Side-chain replacements in a nanobody against a Nocardioides winged helix-turn-helix protein

The surface covered by this nanobody, on a winged helix-turn-helix domain-containing protein from Nocardioides, was made up of several helices, short strands with their adjoining loops, and a stretch near the N-terminus. All structures and all gains or losses in binding described here came from computation, and none was checked by experiment.

Target sequence: MPDEPRRLKDPRELRAIAHPLRMAILEQLTMHGPLTATELSERLGESPANCSWHLRKLAEHNFVEEAESTGGRRRPWQVSSIGMGWNQEDDADAETLMAGHALTRMWLERWVDRFLTAEQAVADKPEWRRAATLSQSATWLTADELAEMNAEMSAVMMRHLDRLEDPSKRPEGAQLCELVGWGAPVDPSIAGESR

Starting nanobody: DVQLVESGGGLVQPGGSLRLSCAASGDISSFFRMGWYRQAPGKQRELVATILDNGGTAYADSVKGRFTISRDNAKNTVYLQMNSLRPEDTAVYYCNAISMYLFLPAKSYWGQGTLVTVSS

The predicted pose of the binder on its target:
Amino acid sequence: MPDEPRRLKDPRELRAIAHPLRMAILEQLTMHGPLTATELSERLGESPANCSWHLRKLAEHNFVEEAESTGGRRRPWQVSSIGMGWNQEDDADAETLMAGHALTRMWLERWVDRFLTAEQAVADKPEWRRAATLSQSATWLTADELAEMNAEMSAVMMRHLDRLEDPSKRPEGAQLCELVGWGAPVDPSIAGESR
Amino acid sequence: DVQLVESGGGLVQPGGSLRLSCAASGDISSFFRMGWYRQAPGKQRELVATILDNGGTAYADSVKGRFTISRDNAKNTVYLQMNSLRPEDTAVYYCNAISMYLFLPAKSYWGQGTLVTVSS
């Protein structure tokens, strides 16, 4: 059983993930797994046959595997590795870079869609509406300064990661919250400068 | 299973230096974030230093300028160079790694800890 992190180097593997239902299946299994295809179909609003087909596509690339049954007839599915990443800058060829960028775009679009949905869901809940925020900042930084600020932001966002893994650490009244952020150099034209 | 093994702790006098090592049982370039935490007796565990997969680092204010985190992907090892040690740096130091699963929250892994004692 692979208990080690996995590094994706093959554009075919990246493309196997880049599908809305397969991404949703991976999210459910990571957060709530193991789950049967039927349980996935109920959570995702899809047919069990369609979920099974996509699970098998993910299994062809070892992203998911069947888990041991806990006494029931149907074997549940689980993710096959404890983590995944890909190298976006080193010796990647153009095909791999394009596949990685497409995957990144799909994830960003999912996060934006969830934020917009949450904005509507908290409209009548003042305490949560006041806690939720959307913000943006721009300034001049060196590459080293940007890297340091991104690392500090990451540390803040992951402060309570243990609560995802251990429900006994969740205080009363806690709800699942998603924090997303990035910092990147941008075209100086947004500040009204030439070039 | 991912295993993190710390080494390099010990007894050192104030002003001294130690280098902690954290050896991982896998390819550390696949971890989104690795870092060092410490826990002094009677206190909560606190972040000391962190390094992201892109090389970005961050430090607690109390150690900035004295401690340096680095990594060697070929050796699957993360280091904490601790200079100008003070008695308040006395703690058990823990290595931590966070794997990233396709931008999803992923598992957090901890070593068993290594004791650093700073006293005359």

Residues are numbered sequentially along each chain, without an antibody numbering scheme. Each candidate was made from, and compared with, the best design so far, called the reference. The first reference was the starting nanobody, which could not be placed reliably on the target.

The first candidate, Y101F in CDR3, was predicted to improve binding and became the reference. The model now settled on a pose, with the binder's Phe101 against the target's Leu26, Phe63, Val79 and Met84. Only a hydroxyl had been removed, which suggested that this nonpolar pocket suited a ring with no polar group to bury.

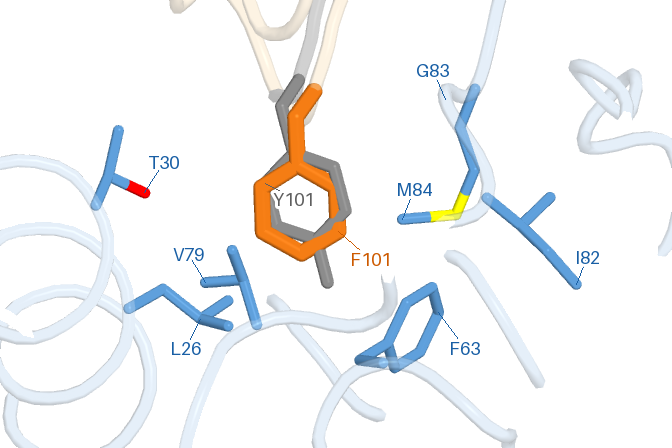
Y101F beside target Leu26, Phe63, Val79 and Met84, with the old side chain gray, the new one orange and target residues blue. These views use one predicted model apiece and draw its polar contacts as dashes; the text goes by what most predictions agree on, which may be fewer bonds.

With S30G/G56N, in CDR1 and CDR2, computed binding went down. The binder's Ser30 had only grazed the target around Pro5 and Met84, and its Gly56 had brushed target Ala147 and Ala151. Afterwards there was no dependable pose, so the contacts could not show which replacement was responsible.

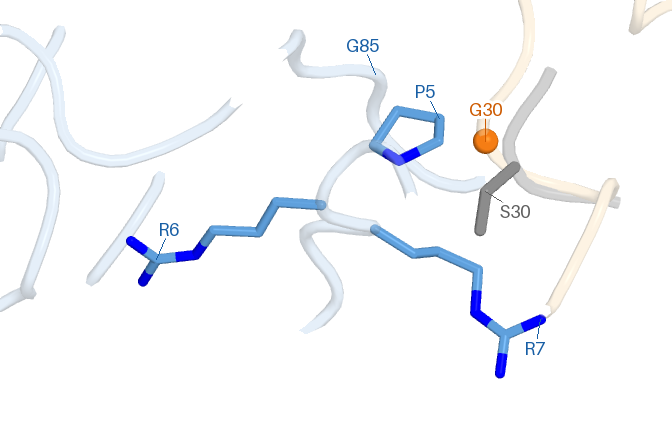
S30G near target Pro5, Arg6, Arg7 and Gly85.

R33F/A106Y, in CDR1 and CDR3, outperformed the reference by a wide margin in silico and was carried forward. Arg33 had hardly reached the target's C-terminal helix, whereas Phe33 rested on its Ala155 and Met158. Ala106 had skimmed target Glu165, while Tyr106 lay against Thr30 and Val79. The binder's Leu102 also gained a backbone hydrogen bond with target Met84, though its Lys64 lost a salt bridge to Glu148. Both rings plausibly helped by covering nonpolar surface, but their shares could not be separated.

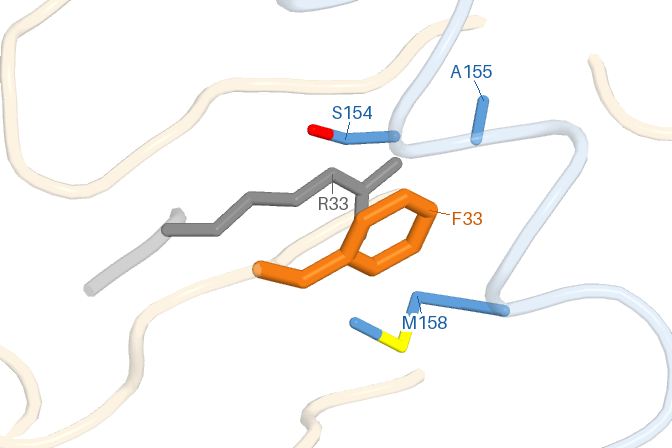
R33F beside target Ser154, Ala155 and Met158.

The predicted effect of P105L, in CDR3, was negative. Pro105 had sat against target Met158 and Leu161, and leucine kept only Met158. A salt bridge from binder Lys64 to target Glu152 also disappeared. Since proline restricts the backbone, it may have been holding the loop in a useful shape.

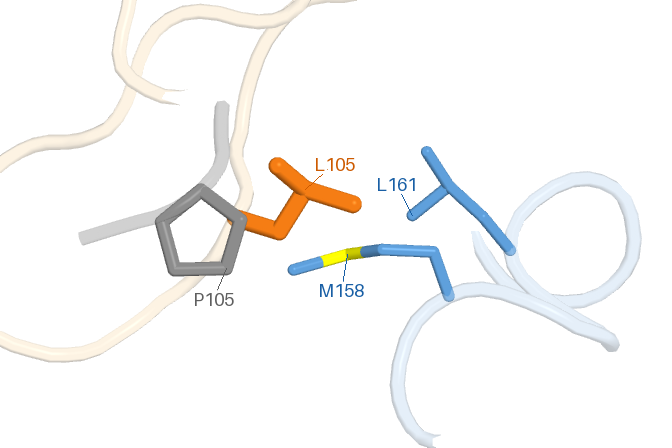
P105L beside target Met158 and Leu161.

S30R/F101I/Y106M, spanning CDR1 and CDR3, underperformed in silico. Arg30 contacted target Gly83, where serine had contacted Pro5. Ile101 retained only Phe63 from the target pocket that phenylalanine had filled, and Met106 kept target Val79 but lost Thr30. The two aliphatic side chains apparently covered less than the rings had, although no single replacement could be blamed.

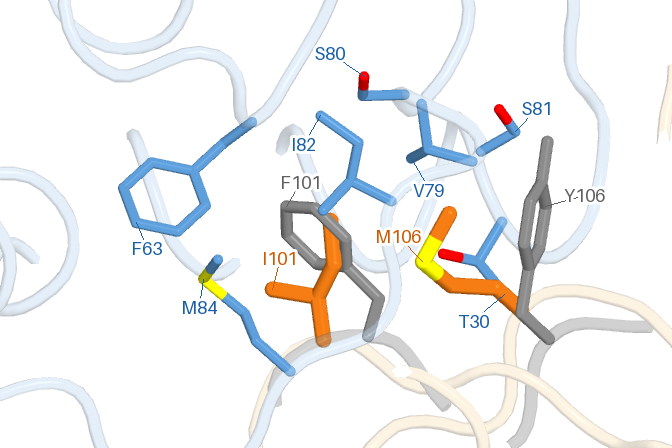
F101I and Y106M with target Thr30, Phe63, Val79 and Met84.

Computed binding went up with T57K/M100Q, in CDR2 and CDR3, and this candidate became the reference. Lys57 remained at the fringe of target Glu148 and Ala151, as threonine had been, and Gln100 made the same backbone hydrogen bond with target Met84 as methionine. The contacts did not explain the gain.

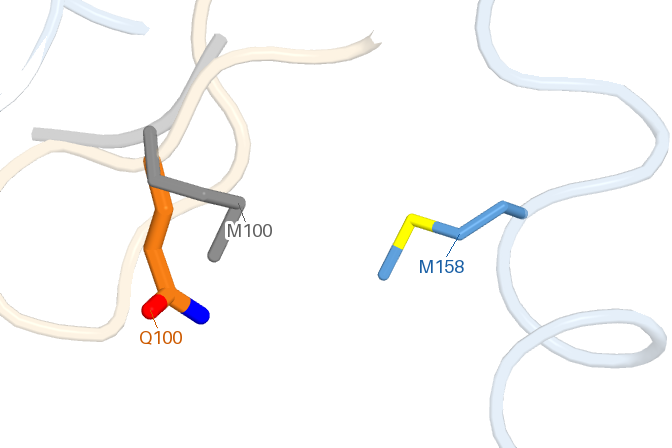
M100Q near target Met158.

Next came S30G/F32Y/T50W, in CDR1 and CDR2, which had a positive predicted effect and was kept. Gly30 had less contact with target Pro5 than serine, while the binder's Phe31 took up packing there. Tyr32 preserved phenylalanine's contact with target Met158 and added a hydrogen bond to Ser154. Thr50 had scarcely reached the same helix, but Trp50 spread over its Ala151, Glu152 and Ala155 and hydrogen-bonded to the Ala151 backbone. The binder's Lys64 paired with Glu148 again, while its Phe33 gave up Ser154 and Ala155. Rings bearing a hydrogen-bond donor seemed to suit this partly polar helix, though none of the replacements was tested alone.

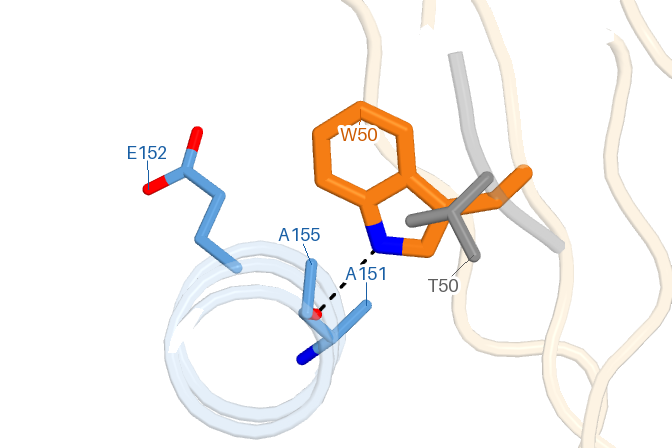
T50W beside target Ala151, Glu152 and Ala155.

P105Q/Y106W/S108E, all in CDR3, was predicted to impair binding severely. The nanobody adopted a different pose. Position 105 left target Met158 and Leu161 for Trp86 and Gln88, and position 106 left Thr30, Val79 and Ile82 for the region of Pro5 to Arg7 and Met84 to Trp86. Glu108 formed a salt bridge with target Arg7, whereas serine had just brushed Leu161. These new contacts evidently did not make up for the original arrangement.

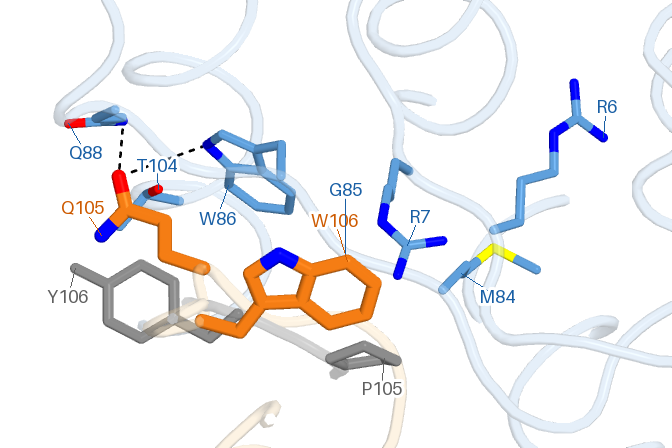
Y106W and P105Q near target Arg7, Met84, Trp86 and Gln88, with the old binder overlaid on the new pose.

For L102P/K107Q, also in CDR3, computed binding dropped sharply. Leu102 had nestled among target Ile17, Met84, Trp86 and Trp107. Proline held on to Met84 and Trp107 but lost the backbone hydrogen bond with Met84, consistent with its lack of an amide hydrogen. The binder's position 107 was peripheral as either lysine or glutamine, making the proline the likelier cause.

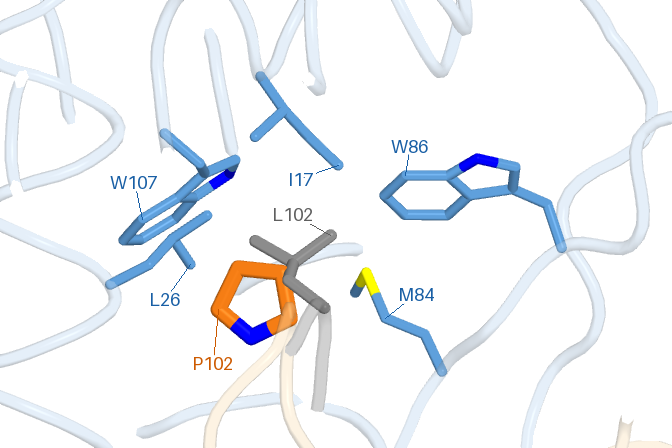
L102P among target Ile17, Met84, Trp86 and Trp107.

G56N/F101G, in CDR2 and CDR3, underperformed badly in silico. Asn56 made firmer contact with target Ala147 than glycine had. However, Phe101 had been lying against target Leu26, Thr30, Val79, Gly83 and Met84, and Gly101 merely skirted the last two. The emptied pocket probably outweighed any additions, including a salt bridge from binder Asp53 to target Arg7.

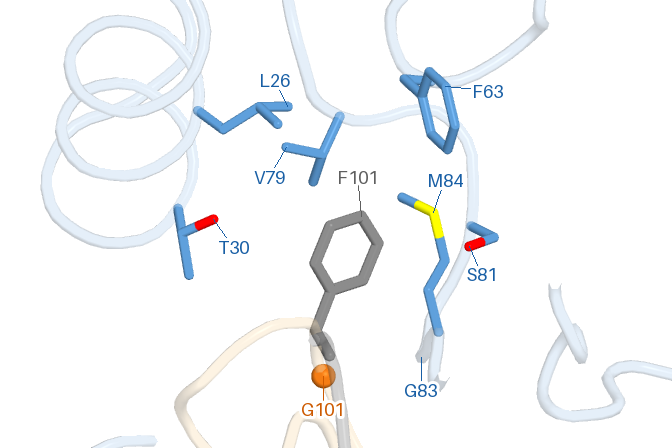
F101G with target Leu26, Thr30, Val79, Gly83 and Met84.

The predicted effect of G30P/P105L, in CDR1 and CDR3, was strongly negative. Pro30 lost glycine's faint contact with target Pro5. This time Leu105 kept both target Met158 and Leu161, yet the binder's Ser99 and Gln100 lost their hydrogen bonds to the backbone of target Ile82 and Met84, and its Phe31 came off Ile82. That pointed to altered loop geometry, which either replacement could have caused.

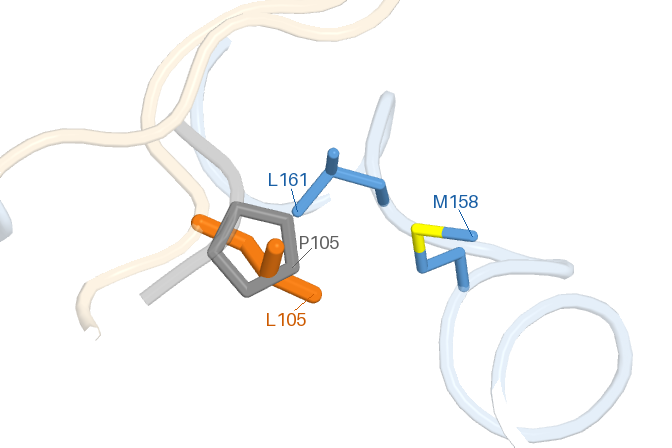
P105L next to target Met158 and Leu161.

F33M/F101L, again in CDR1 and CDR3, lowered computed binding. Met33 contacted target Ala155 in place of Met158. Leu101 reached target Val79 and Met84 but no longer Leu26, Thr30 or Gly83. As with isoleucine, hydrophobicity alone seemed insufficient to fill the pocket, although the change at position 33 may also have contributed.

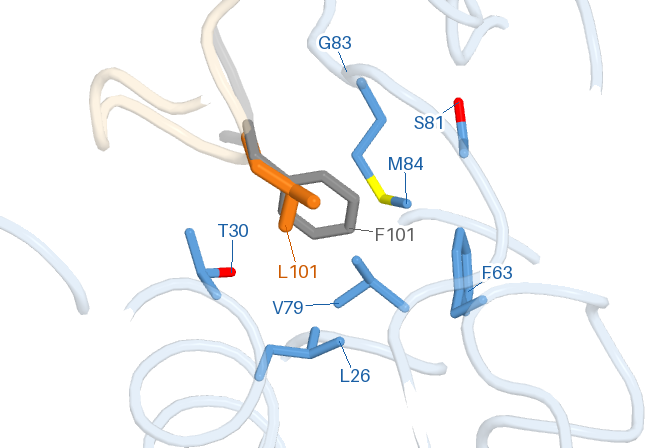
F101L with target Leu26, Thr30, Val79 and Met84.

P105T, alone in CDR3, was predicted to impair binding. Threonine kept target Leu161 and lost Met158. Further along the loop, the binder's Phe101 lost target Gly83 and its Leu102 lost Trp107, although new contacts arose elsewhere. Together with the leucine and glutamine variants, this supported the idea that proline shaped the loop as well as touching the helix.

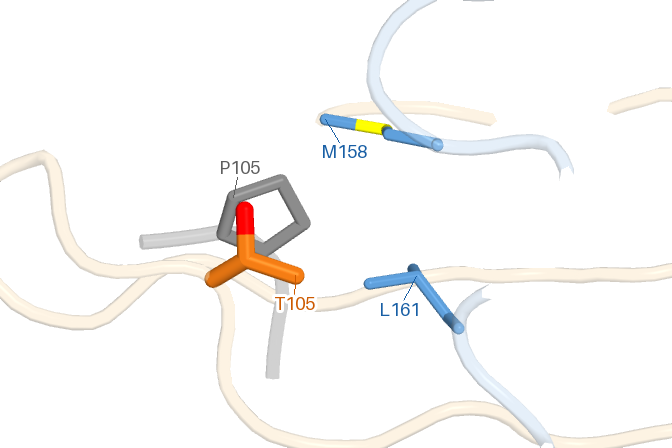
P105T beside target Met158 and Leu161.

With the single CDR3 replacement L102S, computed binding fell. Serine preserved the backbone hydrogen bond with target Met84 and still touched Trp86 and Trp107, but it lost leucine's packing against Ile17 and Met84. Because the hydrogen bond survived, the result suggested that nonpolar bulk mattered here in its own right.

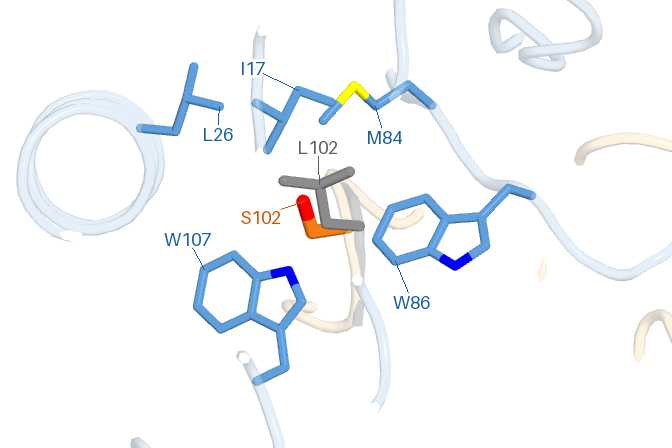
L102S among target Ile17, Met84, Trp86 and Trp107.

F103A/S108Y, both in CDR3, fell far below the reference in silico. Phe103 had lain among target Trp86, Thr104, Trp107 and Trp111, of which alanine retained only Trp86. Tyr108 packed against target Leu161 and Glu165, improving on serine's slight contact. The most plausible reading was that this gain at the rim could not replace a ring within the tryptophan cluster.

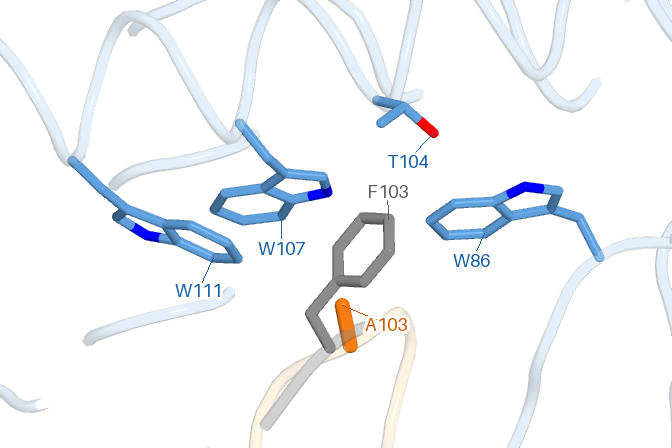
F103A with target Trp86, Thr104, Trp107 and Trp111.

F31W, in CDR1, left predicted binding essentially unchanged and was not kept. Tryptophan lay against target Pro5 and Ile82 just as phenylalanine had, so the larger ring found no new partner. Elsewhere, the binder's Lys64 gained a salt bridge with target Glu152 and its Asp27 moved away from the like-charged Glu4, while its Tyr32 lost packing on Ser154.

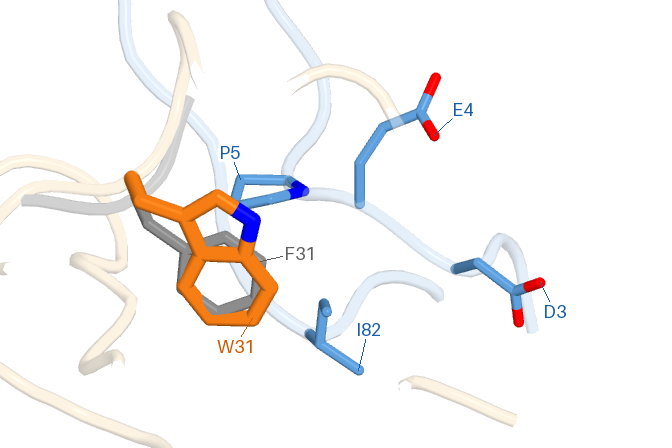
F31W near target Glu4, Pro5 and Ile82.

The best design overall was therefore the reference established by S30G/F32Y/T50W, which also carried Y101F, R33F/A106Y and T57K/M100Q. It far outperformed the starting nanobody in silico, and its interface was modelled with confidence.

Final nanobody: DVQLVESGGGLVQPGGSLRLSCAASGDISGFYFMGWYRQAPGKQRELVAWILDNGGKAYADSVKGRFTISRDNAKNTVYLQMNSLRPEDTAVYYCNAISQFLFLPYKSYWGQGTLVTVSS

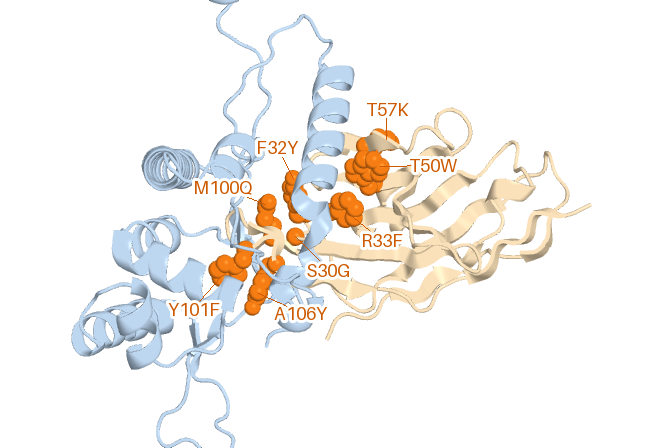
The final complex, with the target pale blue, the binder pale orange and side chains that differ from the start as orange spheres.

Overall, the predictions favored a hydrophobic CDR3 held against the target's backbone at Ile82 and Met84 by hydrogen bonds from binder positions 99, 100 and 102. They favored phenylalanine at 101 for the target's Leu26/Val79/Met84 pocket, leucine at 102 for Ile17, Met84 and the nearby tryptophans, and proline at 105 beside Met158 and Leu161. Phe103 in the target's tryptophan cluster and Tyr106 over its Thr30, Val79 and Ile82 also appeared important, though both were only changed in combination.

Along the target helix from Ala151 to Met158, the favored design placed aromatic side chains at binder positions 32, 33 and 50, with hydrogen-bond donors at 32 and 50. Position 31 accepted either phenylalanine or tryptophan, and the salt bridges from binder Lys64 came and went without tracking the outcome. The changes to avoid, according to the predictions, were a hydroxyl or a smaller side chain at 101, a small polar residue or proline at 102, replacement of Pro105, and giving up central packing for contacts at the edge.